The target is the UvrD-like helicase C-terminal domain of RexA, an exonuclease/helicase subunit from Lactococcus lactis subsp. cremoris. The site centers on a strand of this domain, with the helices and loops around it.

Target sequence: VQGNISDYPVEAEKDFYPELLLYKENTSEEEIEDSEVKISDGEIKGAAQEIKKLIEYGVEPKDIAILVRSKSNNNKIEDILLSYDIPVVLDEGRVDFLKSMEVLIMLDVLRAIDNPLYDLSLVAMLRSPLFGFNEDELTRISVQGSRDLRFWDKILLSLKKEGKNPELINLSLEQKLKAFNQKFTEWRKLVNKIPIHRLLWKIYTETYYFDYVGALKNGEMRQANLQALSVRAESYESSGYKGLFKFVRLINKFMEQNNDLASVNIKLPQNAVRVMTFHKSKG

Starting design, a 69-residue minibinder: GARATRLSFLYRGNRVTIHSFPAMSPNGDSIDIITLSHDGEEYEMEMKNATSDEAQQKAKDKIDYLDSQ

Predicted complex (target, then binder):
């Protein structure tokens, strides 16, 4: 079944393998295999009503699945099912960091705090939403010193207006650099004085980064990723480990191992209706 | 690879969302990030190495506490 059969009712089996085909409504009436599917609120409400009947009949939510062709409607499905008091579980994707750029940025921030002479991480932090330096601003800083100086040294020259091109550090850029330096210096002083998880939350709060990622697409998941990073830092520290560099390396190693593992870390089934994406090539 | 999930349900009219992150290694922790709203206020909690039932119960216990206040 391709998940497009709107005329079929929700089917449930007492043997825990009922399949619910989510009905679709194409605005174009095109074949669904090669296009994004838009599902109307009415179709989802219809499915929710049938699911409610099945649950009242005694079918457990964990034995009901909604099959969809894409994840584009998942938030709508979640909201509508909840409006019928139907618990729902969504697949948020693999725990790989292709969708965790907010974590990768924070790892660069931690690397720069540990060693500001590491230009790649320092510049990544400056360009990030935390500080928002654009290419023109970074270039103006870069030309304050020779090619063999580290970027951190060029920042210091820029702040003192003692670089090769001090006129390029205008008032706006100077104020931006001073604000950055004040925060960055404070964070560096706190290394080894407060736990890493507290340093993370100080950074999240002072740069408004937590709220910033929450406003992006999939913001709740992005915020959860930043929270999870803090919890992992706490676990690292409670186990007696120290050091920003080792913490960052540990997280990178976890990400690499998780990408290579075929292992299944499955919790027991949640008693909730599962929204599952399927594809024709899966058979 | 291991997959993250989002479980959502209502408890006494309050929305609960649990983001579950699996362990990243055999000896690592799984993490549940629990968010809920109660009377217009948002609350956040976390658990390590919890079953889904344990994470759900923690959210329900929080709501029960808030209702008793």

The binder's first strand pairs, backbone to backbone, with the target strand running from V88 to G93. Nearby, binder R6 and R15 reach the target's acidic E78. Every structure and every effect on binding here is computed by a model, not measured. Each step mutates the binder and is compared with the current lead, at first the starting design.

Step 1. What happens with S8I, in the binder's first strand?

Prediction: It is very harmful, and the model cannot place the variant reliably. Binder S8 hydrogen-bonds to target E78 and lies against L82, while its backbone pairs with V88. Isoleucine has no hydroxyl to offer E78, and its branched side chain may crowd the spot.

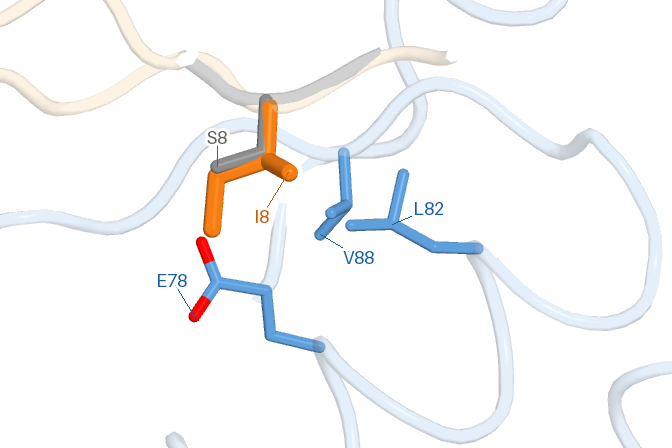
S8I overlaid on the lead's pose near target E78, L82 and V88, with the old side chain gray, the new one orange and target residues blue. Dashes in these pictures mark polar contacts in a single prediction; the text follows the consensus of the predictions, so the two can differ.

Step 2. How do F21V and I31W fare together?

Prediction: The pair is harmless, with no real gain. Binder F21 only grazes target R232, and I31 has no consistent partner. Now V21 rests on target F254, while W31 lies against K253 and hydrogen-bonds to its backbone. Polar contacts also appear elsewhere, including a salt bridge from binder E44 to target R249. New contacts evidently do not guarantee improvement, and the lead stays.

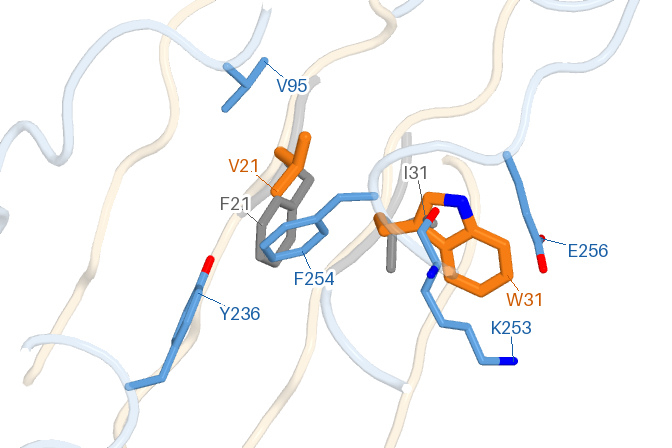
F21V and I31W near target K253 and F254, with the old binder overlaid on the new pose.

Step 3. What about S8D with I31L?

Prediction: This combination is severely harmful, leaving no dependable model of the complex. Aspartate replaces the serine's hydrogen bond to target E78 with a negative charge facing another. Since binder I31 has no regular contact to lose, repulsion is the likelier cause, though the mutations are not separated.

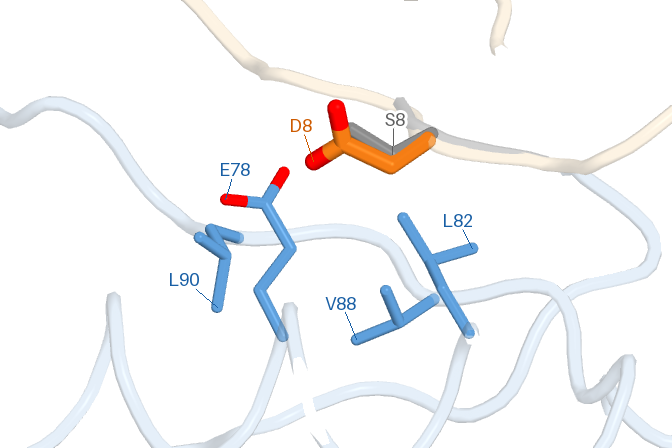
S8D overlaid on the lead's pose near target E78, L82, V88 and L90.

Step 4. What follows from R6H and M24Y?

Prediction: Great harm, and an uncertain binding position. Binder R6 forms salt bridges with target E78 and E92 and a hydrogen bond with N75. Histidine, shorter and mostly uncharged, is a poor substitute. Tyrosine also puts a rigid ring where the flexible M24 meets target R232 and F254, so either mutation could contribute.

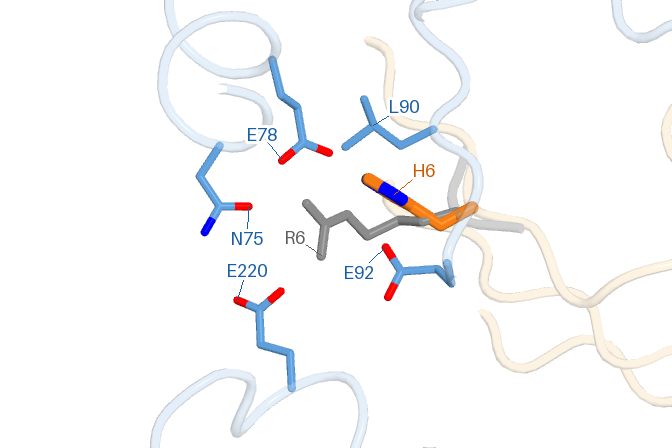
R6H overlaid on the lead's pose near target N75, E78, L90 and E92.

Step 5. What does M24S do in its binder loop?

Prediction: It is harmless, though no better. The methionine's contacts with target R232 and F254 give way to faint ones with K99, N258, D260 and A262. The binder shifts, and its D32 and A50 lose their bonds to target K267. The altered pose seems about as good, and the lead is unchanged.

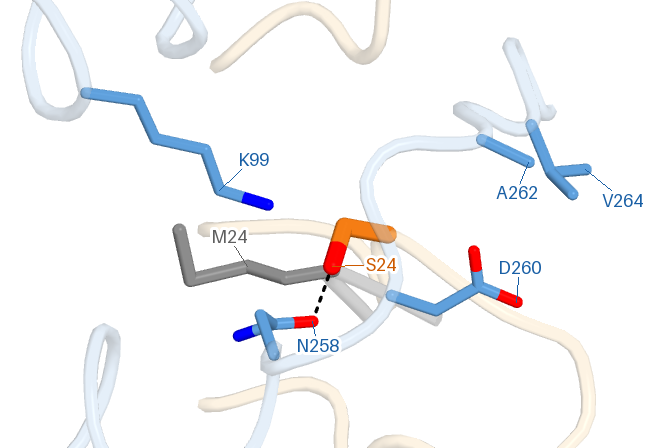
M24S near target K99, N258, D260 and A262, with the old binder overlaid on the new pose.

Step 6. And M24N, at the same position?

Prediction: Asparagine is very harmful, and no trustworthy pose emerges. It removes the nonpolar side chain that lies against target R232 and F254, but so does serine. The contacts do not explain the difference.

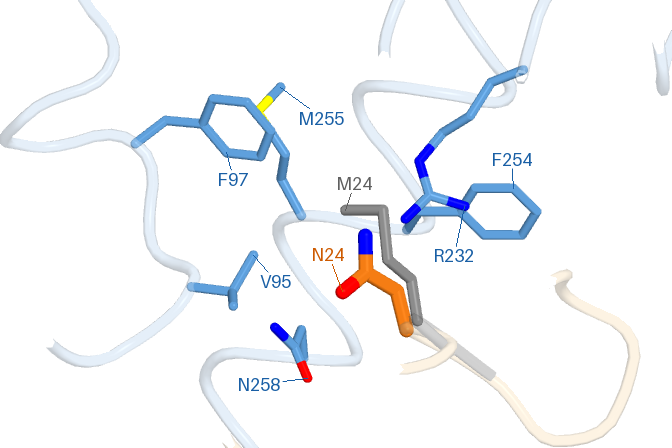
M24N overlaid on the lead's pose near target V95, F97, R232 and F254.

Step 7. How does R6N perform?

Prediction: It does serious harm, with the binder no longer reliably placed. Asparagine can hydrogen-bond, but lacks the charge and length with which arginine engages target E78 and E92. As a lone mutation, it shows that this side chain matters, probably through those salt bridges.

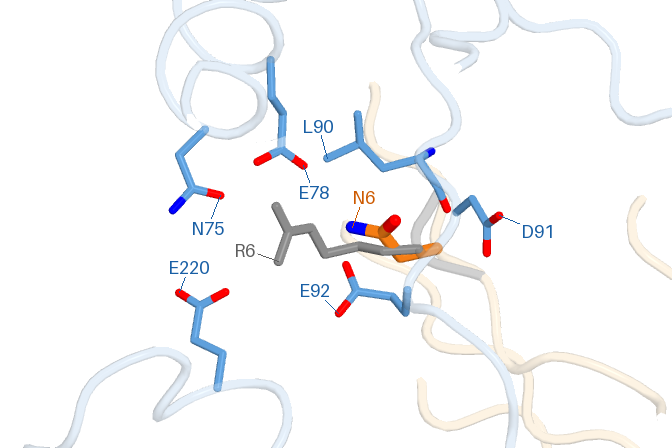
R6N overlaid on the lead's pose near target N75, E78 and E92.

Step 8. What comes of P22M with K48R?

Prediction: Together they are highly harmful, and the pose becomes uncertain. Binder P22 sits against target V95, and its backbone hydrogen-bonds to R232. Methionine may loosen a loop that proline holds in shape. Binder K48 has no lasting contact and its replacement keeps the charge, so P22M is the stronger suspect, though unproven.

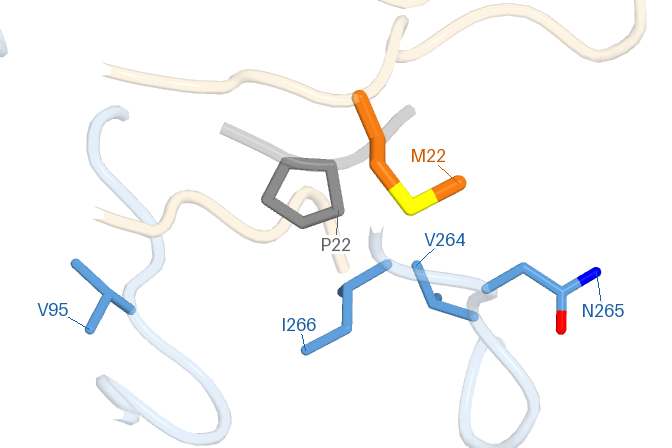
P22M near target V95, V264, N265 and I266.

Step 9. What is the effect of M24K?

Prediction: It is harmful. Lysine keeps the contact with target F254, but trades R232 for K99 as the binder shifts. Binder R6 gains a hydrogen bond to the target's S235 backbone, and binder E44 a salt bridge to R249. A positive charge beside K99 might offset these gains, but the cause is unclear.

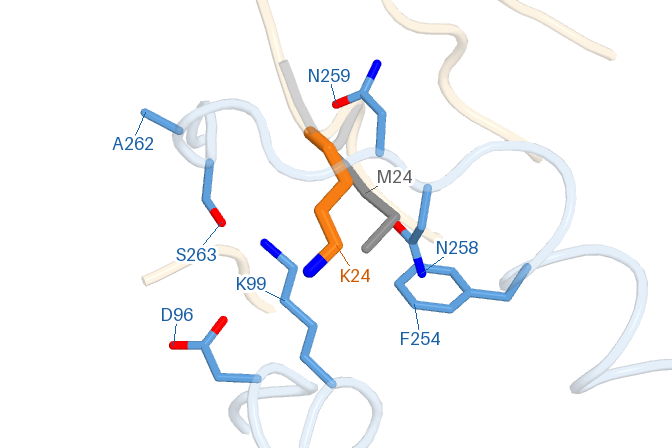
M24K near target K99 and F254, with the old binder overlaid on the new pose.

Step 10. What does I33A do in the binder's third strand?

Prediction: It is helpful, and the variant becomes the current lead. Isoleucine has no consistent target contact, whereas alanine nestles against the helical target residues A224 and Q227. Removing bulk plausibly lets the binder's sheet settle closer to that helix.

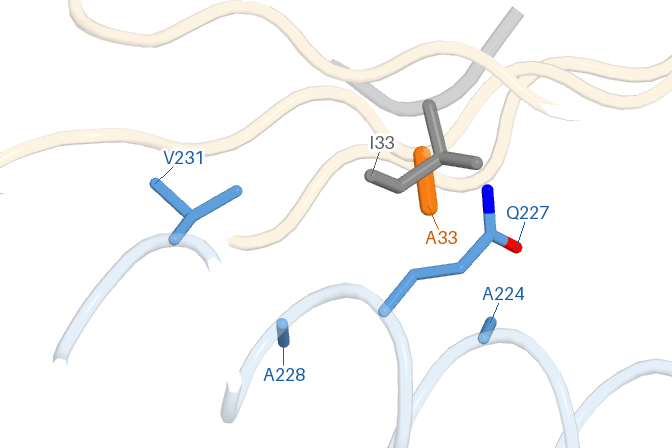
I33A near target A224, Q227, A228 and V231.

Step 11. How does S52A, in the binder's helix, compare?

Prediction: The mutation is harmful, so the I33A design remains the lead. Serine just brushes target Q270, and alanine touches it more fully. That contact does not account for the loss. Perhaps the hydroxyl suits this polar neighborhood or supports the binder's own structure.

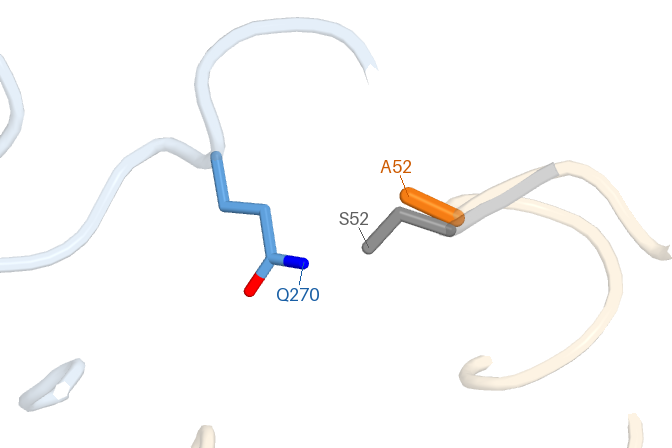
S52A beside target Q270, with the old binder overlaid on the new pose.

Step 12. What about E46D, in the fourth strand?

Prediction: It is harmless but brings no advantage, and is not kept. Binder E46 hydrogen-bonds to target Q227 and lies along Q227 and V231. The shorter aspartate instead forms salt bridges with target R249 and K253, and binder E44 also pairs with R249. One set of contacts appears to compensate for the other.

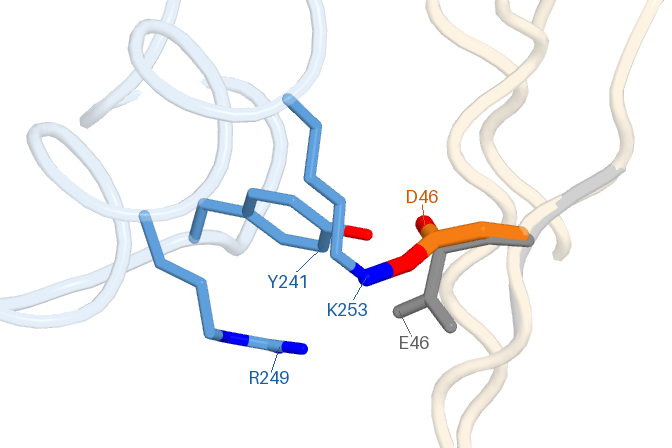
E46D near target Y241, R249 and K253, with the old binder overlaid on the new pose.

Step 13. How do S20M and E44H fare?

Prediction: The pair is helpful, and both join I33A in the current lead. Binder S20 hardly reaches target Q270, while the longer methionine lies against it. Binder E44 touches target W201 and F210, and histidine keeps only F210. A mostly neutral ring may suit that aromatic patch better than a carboxylate, but neither mutation can be credited alone.

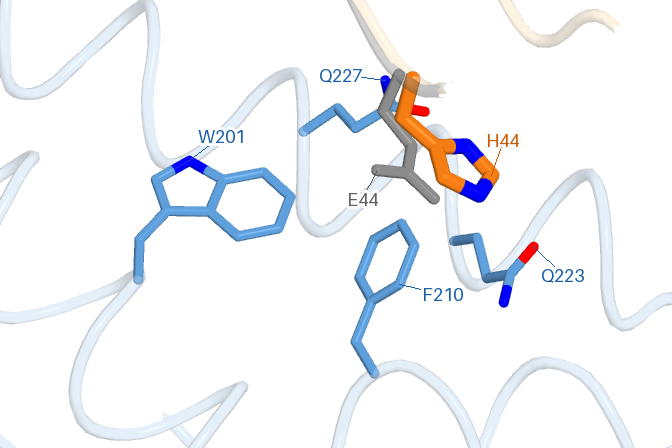
E44H near target W201, F210, Q223 and Q227.

Step 14. What happens with M45F and E46L?

Prediction: They are very harmful. Binder M45 makes a backbone hydrogen bond to target Q227, which disappears with phenylalanine. Leucine still touches Q227 and V231, but cannot make glutamate's hydrogen bond. Although binder M24 gains target F97, binder F21, D29 and I31 lose their contacts with M221, S235 and R232, respectively. Losing the bonds to Q227 may unseat the sheet from the helix.

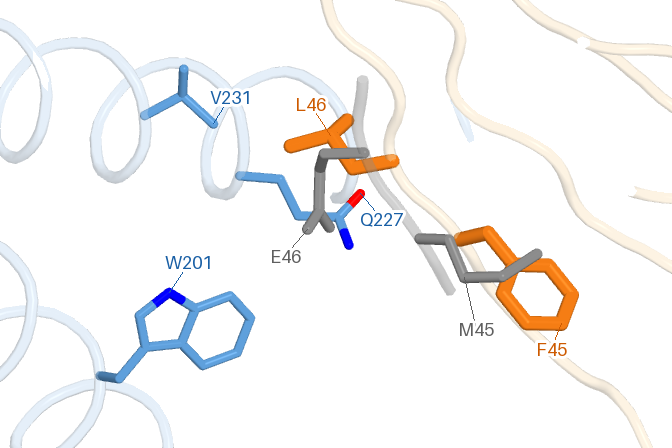
E46L and M45F near target W201, Q227 and V231.

Step 15. What results from M24K with K48H?

Prediction: This pair is harmless, and the lead stands. Binder M24, now resting on target V95, becomes a lysine that touches F254 and hydrogen-bonds to its backbone. Histidine keeps binder K48's contact with target V231 but loses the hydrogen bond to S235, while the backbone of binder I34 gains one to Q227. M24K is predicted to be harmful in step 9, but both the lead and the accompanying mutation differ here, so either could explain the contrast.

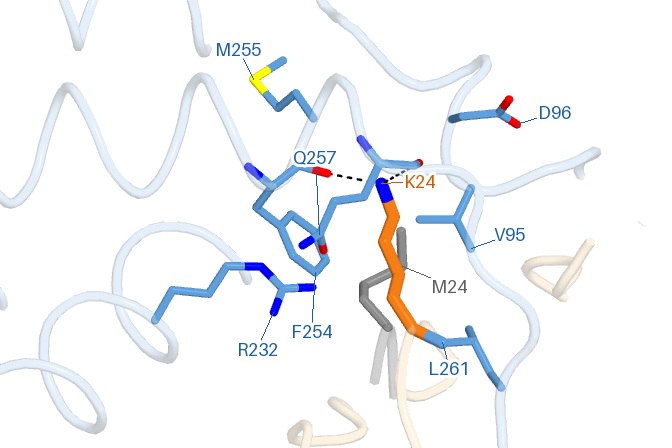
M24K near target V95, R232 and F254.

Step 16. What do R6Y and A33V do?

Prediction: The harm is large, and the model finds no convincing placement. Tyrosine cannot replace the arginine's salt bridges to target E78 and E92. Valine restores branching where alanine fits against target A224 and Q227. Earlier steps make both suspect.

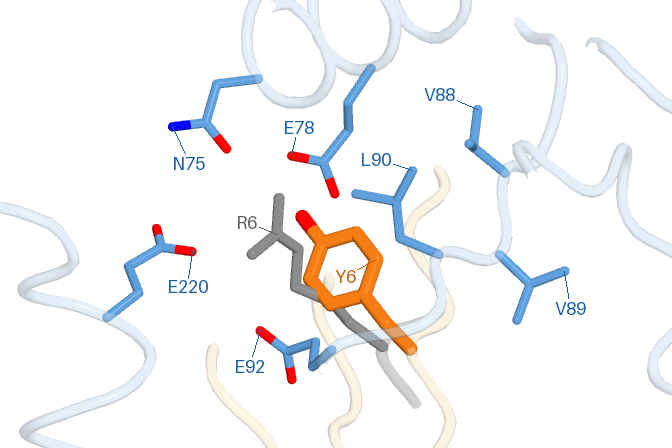
R6Y overlaid on the lead's pose near target N75, E78, L90 and E92.

Step 17. And A4L with R6G?

Prediction: These mutations are very harmful, leaving the binding mode unresolved. Binder A4 pairs through its backbone with target E92 and G93, where leucine adds bulk. Glycine removes the side chain that engages target N75, E78 and E92, and may loosen the strand. Losing arginine could suffice, so the effect of A4L is unknown.

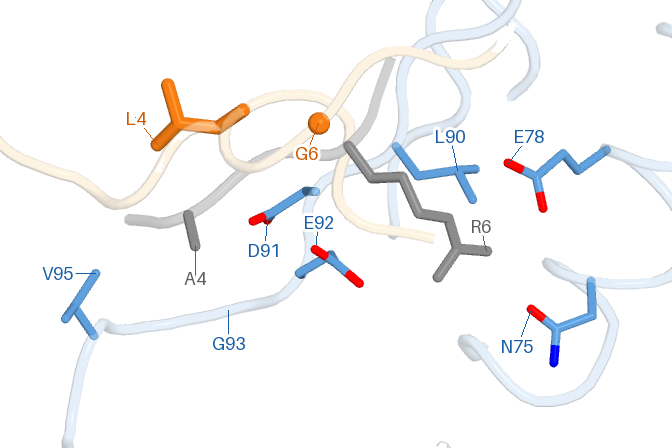
R6G and A4L overlaid on the lead's pose near target E78, L90, E92 and G93.

The best design is the lead from step 13, carrying S20M, I33A and E44H. It is predicted to bind far better than the start, with a confidently modelled interface.

Final sequence: GARATRLSFLYRGNRVTIHMFPAMSPNGDSIDAITLSHDGEEYHMEMKNATSDEAQQKAKDKIDYLDSQ

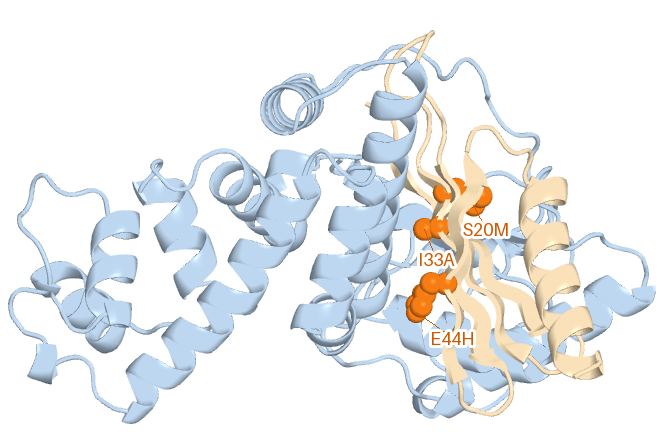
The final complex, with the target pale blue, the binder pale orange and side chains that differ from the start as orange spheres.

What, then, does this target want? The predictions favor a binder strand paired with target V88 to G93, carrying a long, positive arginine at position 6 for E78 and E92 and a small hydrogen-bond donor, serine, at position 8. Every variant that replaces either fares much worse. Binder R15, never mutated, adds salt bridges to target E78 and D79.

Against the target helix around Q227, the predictions favor a small alanine at binder position 33 and preserved hydrogen bonds from positions 45 and 46, although aspartate at 46 finds other partners. Methionine at 20 and histidine at 44, facing target Q270 and F210, are favored as a pair. Serine is preferred to alanine at 52, proline is the safer choice at 22, and no tested replacement improves on M24. The changes to avoid are stripping the charge from position 6, placing bulk or negative charge at 8, and making both 45 and 46 bulky and nonpolar.